Mutations in a minibinder against a NIPSNAP family protein

The target was a NIPSNAP family protein from Hyphomicrobiales, possibly a single domain of it. Its site spanned helices and neighbouring strands and loops.

Target sequence: MFVEQRTYTFRPGTMARWLKKYEADGLDLQKKHLGRPLGFFTTEFGNLHQVILMWGFDSLDDRDRRRAAMNADPAWQKYMSEIWEMGAIETQENRILKPTAFSPPLP

Starting binder, 63 residues: LYYERNRPEIERAAREAAAEVEPQGYSGKAIVALANRLVREFPGLDWEDAWWVVVQAVRARQR

Here is the predicted structure of the unmutated complex.
């Protein structure tokens, strides 16, 4: 089992617009294909202007299969073209995590 | 993982592809097409990694 943590850092003043677009057009596409949302967060303190998305996968093969299906979806490619036009993302980071033996069970 | 192992080659290909396309402009469709081209050239490359590396290559040219 793995958790994928994606962290986006936004240009000042752009995060709310990106969140609105994600909720309207991106979120359901990701849920459809990735299937296992663990949480969606903004930072309250520390590095401001960040969104953190967390997804669970049974294996790295499961992740690769699900993301390949999402990226083949024309609606997702259209959404990603619109995200480029918005130009809000300053940086992105991706981490693949394994739960420790004492971690609570994941949903 | 594939991107980490092949980073210099993938980044060079993205820079070259961005330079070839620059006269036509960088619409959202052009960025998606460049990402699709990159995954065809590098069969192990995840599409979202291809998209991000294309974005970075294009930004470097727009400076």
């Amino acid at each position: 089992m793995f958790v994928e943590q994606r962290t986006y850092t936004f240009r000042p003043g752009t995060m709310a617009r990106w969140l609105k677009k994600y909720e309207a057009d991106g979120l359901d596409l990701q849920k459809k294909h990735l299937g296992r949302p663990l949480g969606f967060f903004t930072t309250e303190f520390g590095n401001l202007h960040q969104v953190i998305l967390m997804w669970g996968f049974d294996s790295l093969d499961d992740r690769d299969r699900r993301r390949a299906a999402m990226n083949a979806d024309p609606a997702w490619q259209k959404y990603m073209s619109e995200i480029w036009e918005m130009g809000a993302i300053e940086t992105q980071e991706n981490r693949i995590l394994k739960p420790t033996a004492f971690s609570p069970p994941l949903p | 993982l594939y991107y980490e192992r092949n980073r210099p080659e993938i980044e060079r290909a993205a820079r070259e592809a961005a330079a070839e396309v620059e006269p036509q402009g960088y619409s959202g469709k052009a960025i998606v097409a460049l990402a699709n081209r990159l995954v065809r050239e590098f069969p192990g490359l995840d599409w979202e990694d291809a998209w991000w590396v294309v974005v970075q290559a294009v930004r470097a040219r727009q400076r």

All structures and binding changes here were computed, not measured. Each mutant was made from the parent sequence, the best binder up to that point, and compared with it.

1. The binder bearing G28S/W47Y was predicted to stick to the target far worse than the parent sequence. In the parent, the backbone of G28 (helix 2) hydrogen-bonded to target E85, and W47 (helix 3) lay against target N71, Q77 and M80. The mutant could not be docked reliably, leaving the cause open.

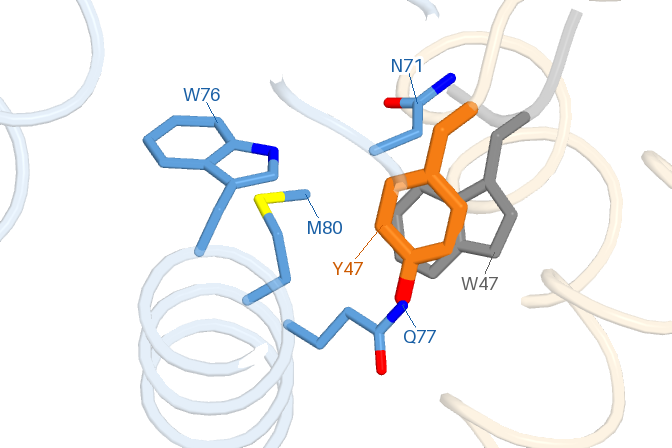
W47Y beside target N71, W76, Q77 and M80, with the old side chain gray, the new one orange and target residues blue. Throughout, dashed lines are the polar contacts of just the one model drawn; a bond that most other predictions lack is treated as absent in the text.

2. Predicted binding was impaired in E48D/R59K, both in helix 3. D48 preserved the salt bridges to target R6 and R67. R59 had hydrogen-bonded to the target backbone at I89 and E90, but lysine reached only I89, a possible source of the loss.

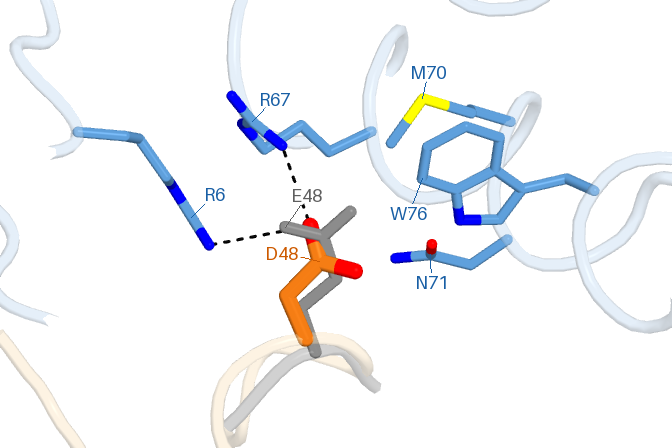
E48D with target R6, R67, M70, N71 and W76.

3. The modelled interaction of N6H/E48M gained strength, and this mutant became the parent. Binder position 6, in helix 1, made no lasting contact either way. M48 gave up the salt bridges to target R6 and R67 and settled against target W76 and M80, suggesting that nonpolar packing was worth more here than charge pairing.

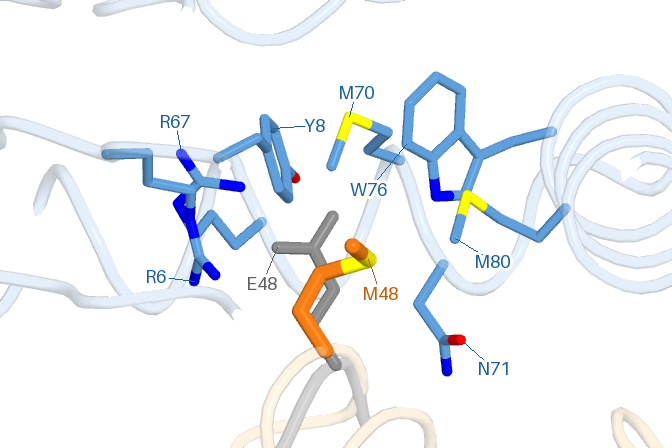
E48M with target R6, R67, W76 and M80.

4. I read S27G/G28R as a large loss for predicted binding. Loop residue S27 had only grazed target W84 and E85, while G28 bonded to E85 through its backbone. No reliable complex emerged. With the backbone so close to the target, there may have been no room for arginine.

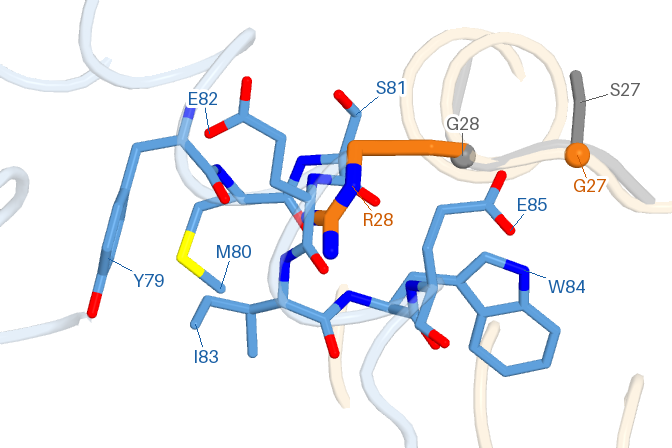
S27G/G28R laid onto the parent's pose, near target S81, W84 and E85.

5. With G28R/Q62F, the binder was expected to hold the target far more weakly than the parent did. Q62, in helix 3, had merely brushed target W84. Placement was again uncertain, and suspicion fell on G28R, shared with the previous mutant.

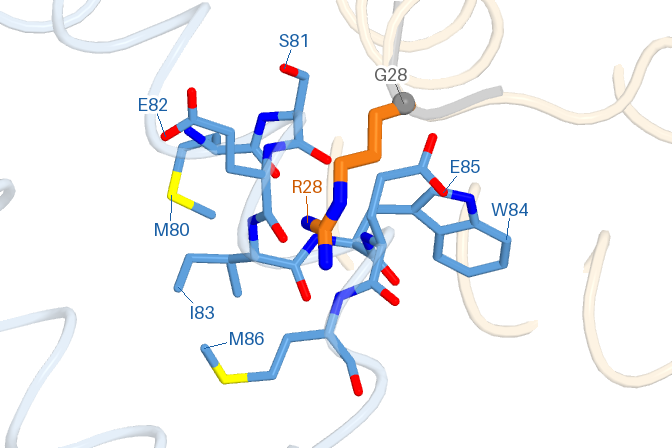
G28R laid onto the parent's pose, near target S81, W84 and E85.

6. Computed binding was severely impaired in G28V/W52H. W52, in helix 3, had covered target I89 through Q92, a stretch probably too broad for histidine, while branched valine may have crowded the approach to target E85. Without a dependable pose, the two effects could not be separated.

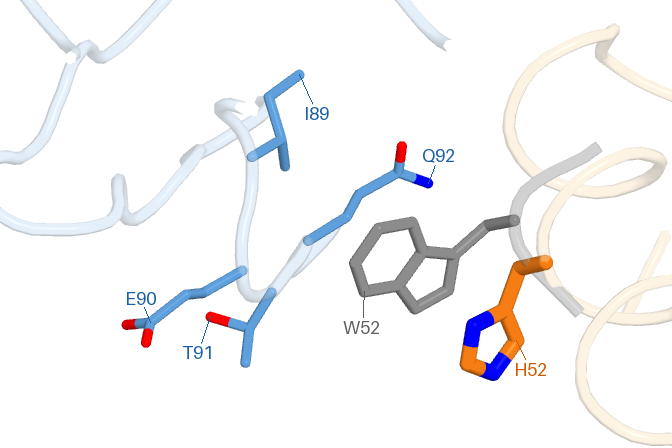
W52H with target I89, E90, T91 and Q92.

7. The predicted interaction of K29D/W47F was stronger than the parent's, and both mutations were carried forward. K29, in helix 2, had scarcely met target S81, whereas D29 made side-chain and backbone hydrogen bonds to it. F47 kept tryptophan's contacts with target N71, Q77 and M80, and binder V32 now reached M80 too. Either mutation could have helped.

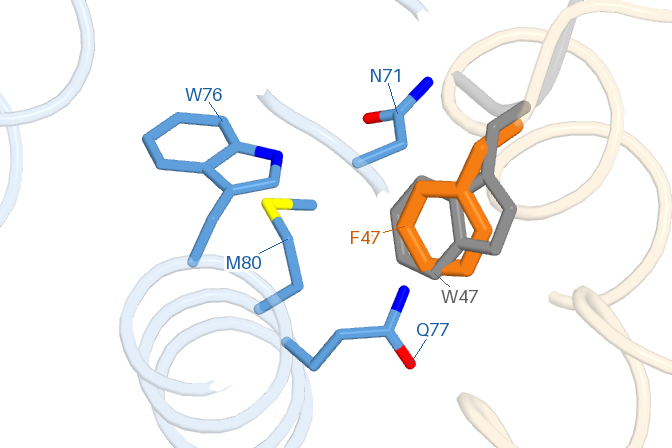
W47F with target N71, W76, Q77 and M80.

8. By my reading, F47D/R59L was a heavy loss for modelled binding. D47 formed a salt bridge with target R67 but left target Q77 and M80. L59 traded the hydrogen bonds to the target backbone for packing on target W84. Binder M48 also lost target W76, and binder N36 switched from target Q77 to N71. The new charge pairing apparently could not cover these losses.

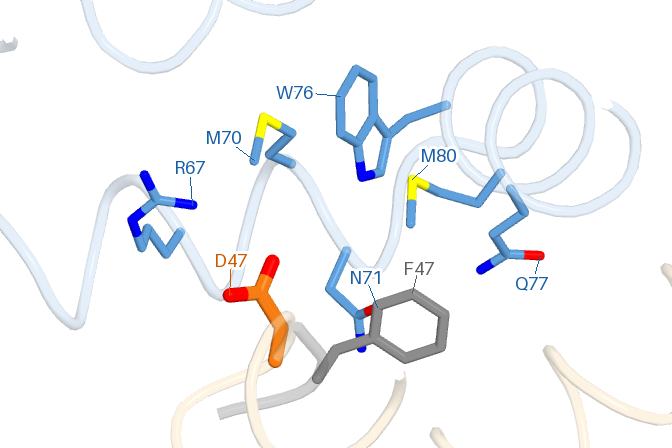
F47D with target R67, N71, Q77 and M80.

9. The binder carrying N36Q/W52Q was predicted to grip far less well than the parent. N36, in helix 2, had hydrogen-bonded to target Q77, which the longer glutamine hardly reached. Q52 retained target Q92 but lost I89 and T91. Binder F47 and M48 also lost packing on the target helix, so the interface seemed to have shifted, despite new salt bridges from binder D46 to target R6 and R63.

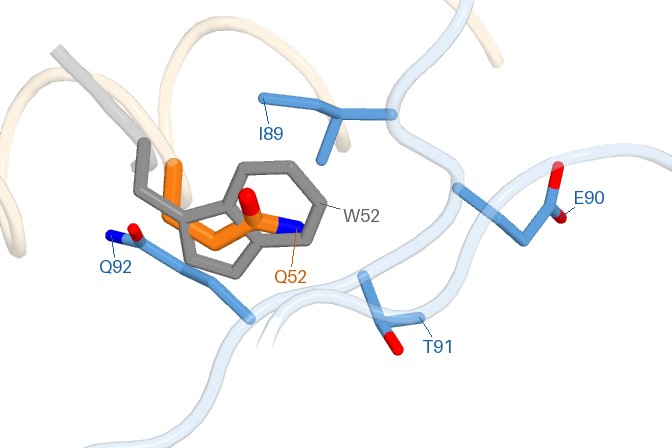
W52Q with target I89, E90, T91 and Q92.

10. Predicted binding fell sharply in G28K/D29E. These mutations replaced the residues that hydrogen-bonded to target E85 and S81, and no trustworthy pose remained. Lysine might have been expected to suit acidic E85, but like arginine it may simply not have fitted.

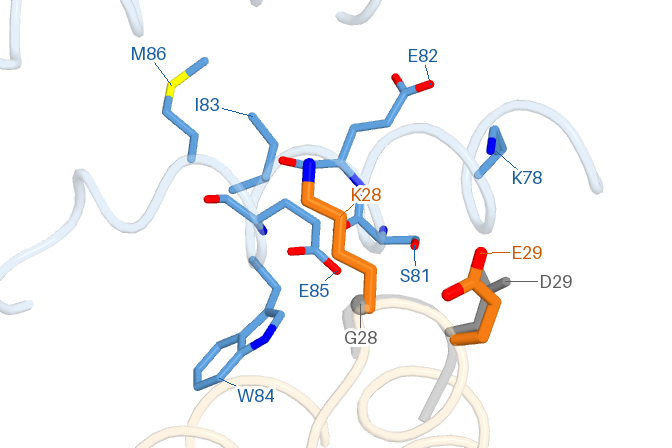
G28K/D29E laid onto the parent's pose, near target S81, W84 and E85.

11. The computed interaction of D46N/F47L lost much of the parent's strength. Loop position 46 stayed in only glancing contact with the target, L47 still met target N71, Q77 and M80, and binder D49 gained a salt bridge to target R6. The contacts did not explain the drop. Losing the aromatic ring, or a negative charge near the target's arginines, may have mattered.

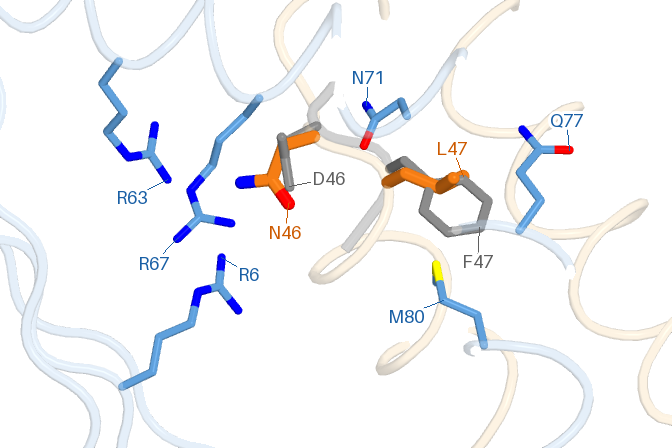
D46N/F47L with target R6, R63, R67, N71, Q77 and M80.

12. I took I31V/W51F as neutral for predicted binding, and the parent was kept. V31, in helix 2, rested on target W84 as isoleucine had. F51, in helix 3, held target M80 but lost I83 and W84, while binder W52 exchanged target T91 for Y8. Smaller nonpolar side chains appeared tolerable at these positions.

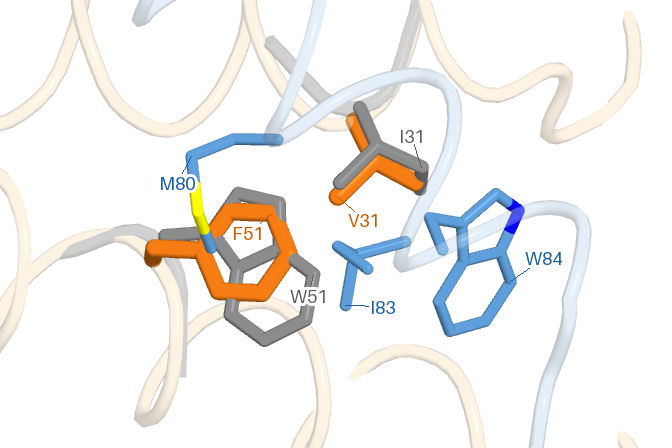
I31V/W51F with target M80, I83 and W84.

13. The binder bearing A18V/Q56R was predicted to stick better than the parent, and replaced it. Neither position 18 (helix 1) nor 56 (helix 3) held a steady target contact before or after. Binder W52 moved from target T91 to Y8, but it had done so in the previous mutant without benefit. Any effect was presumably indirect.

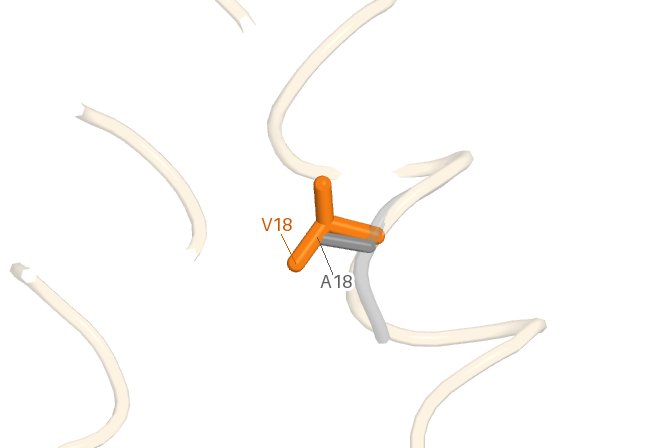
A18V, with no target residue close enough to be drawn.

14. Modelled binding was greatly impaired in F47D/W51F. D47 again paired with target R67 at the expense of Q77 and M80, and F51 kept only target M80. Binder M48 lost target W76, and binder W52 lost target Y8. Since W51F had been tolerated alongside I31V, the charge at position 47 was the likelier cause.

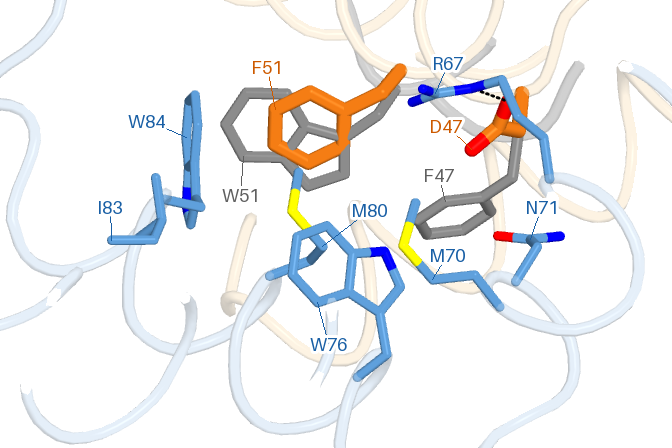
F47D/W51F with target R67, N71, M80, I83 and W84.

15. The predicted interaction of N36R/W52N was far weaker than the parent's. N36 had hydrogen-bonded to target Q77, and W52 had lain across target Y8, I89 and Q92. The mutant found no convincing pose. Small, polar asparagine probably could not replace the indole, though the bulk of R36 may also have interfered.

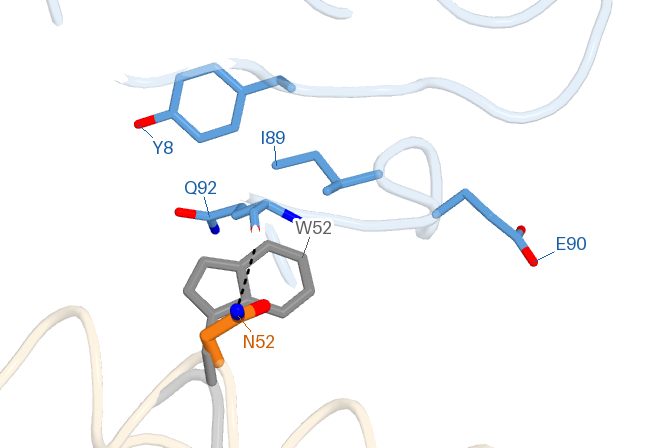
W52N with target Y8, I89, E90 and Q92.

16. I counted D29E/V55I as a loss for predicted binding. E29 lost the hydrogen bonds to target S81, suggesting that aspartate's shorter reach mattered more than its charge. I55, in helix 3, still packed against target W84 as valine had, but binder M48 slipped off target W76.

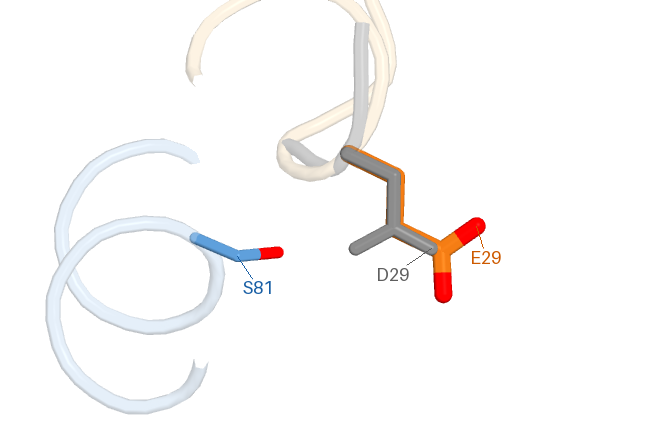
D29E with target S81.

The best design was mutant 13, which carried N6H/A18V/K29D/W47F/E48M/Q56R and was predicted to bind far better than the start, with a confidently modelled interface.

Final sequence: LYYERHRPEIERAAREAVAEVEPQGYSGDAIVALANRLVREFPGLDFMDAWWVVVRAVRARQR

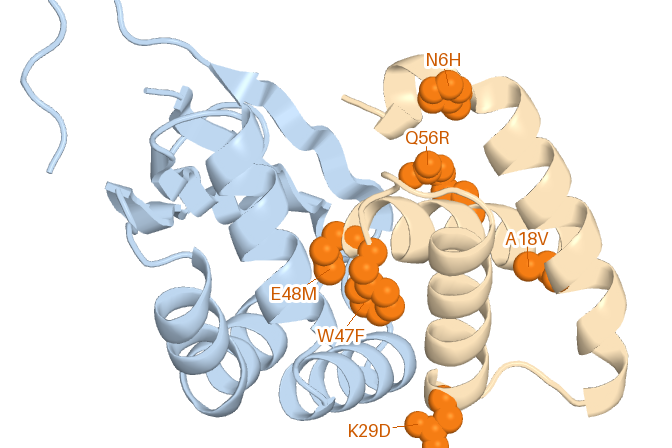
The final complex, with the target pale blue, the binder pale orange and side chains that differ from the start as orange spheres.

Mutations always came in pairs, so single-position preferences remained inferences. The predictions favored nonpolar cover for the target helix bearing W76, M80 and W84: phenylalanine at binder position 47, methionine at 48, an aromatic ring at 51, and aliphatic side chains at 31, 32, 55 and 58. They also favored tryptophan at 52, against target Y8, I89 and Q92.

Around this core they favored well-placed hydrogen bonds, from binder D29 to target S81, N36 to target Q77, R59 to the target backbone at I89 and E90, and the backbones of binder Y26 and G28 to target W84 and E85. They argued against any side chain at binder position 28, longer residues at 29 or 36, smaller polar residues at 52, and giving up nonpolar packing for salt bridges to the target's arginines.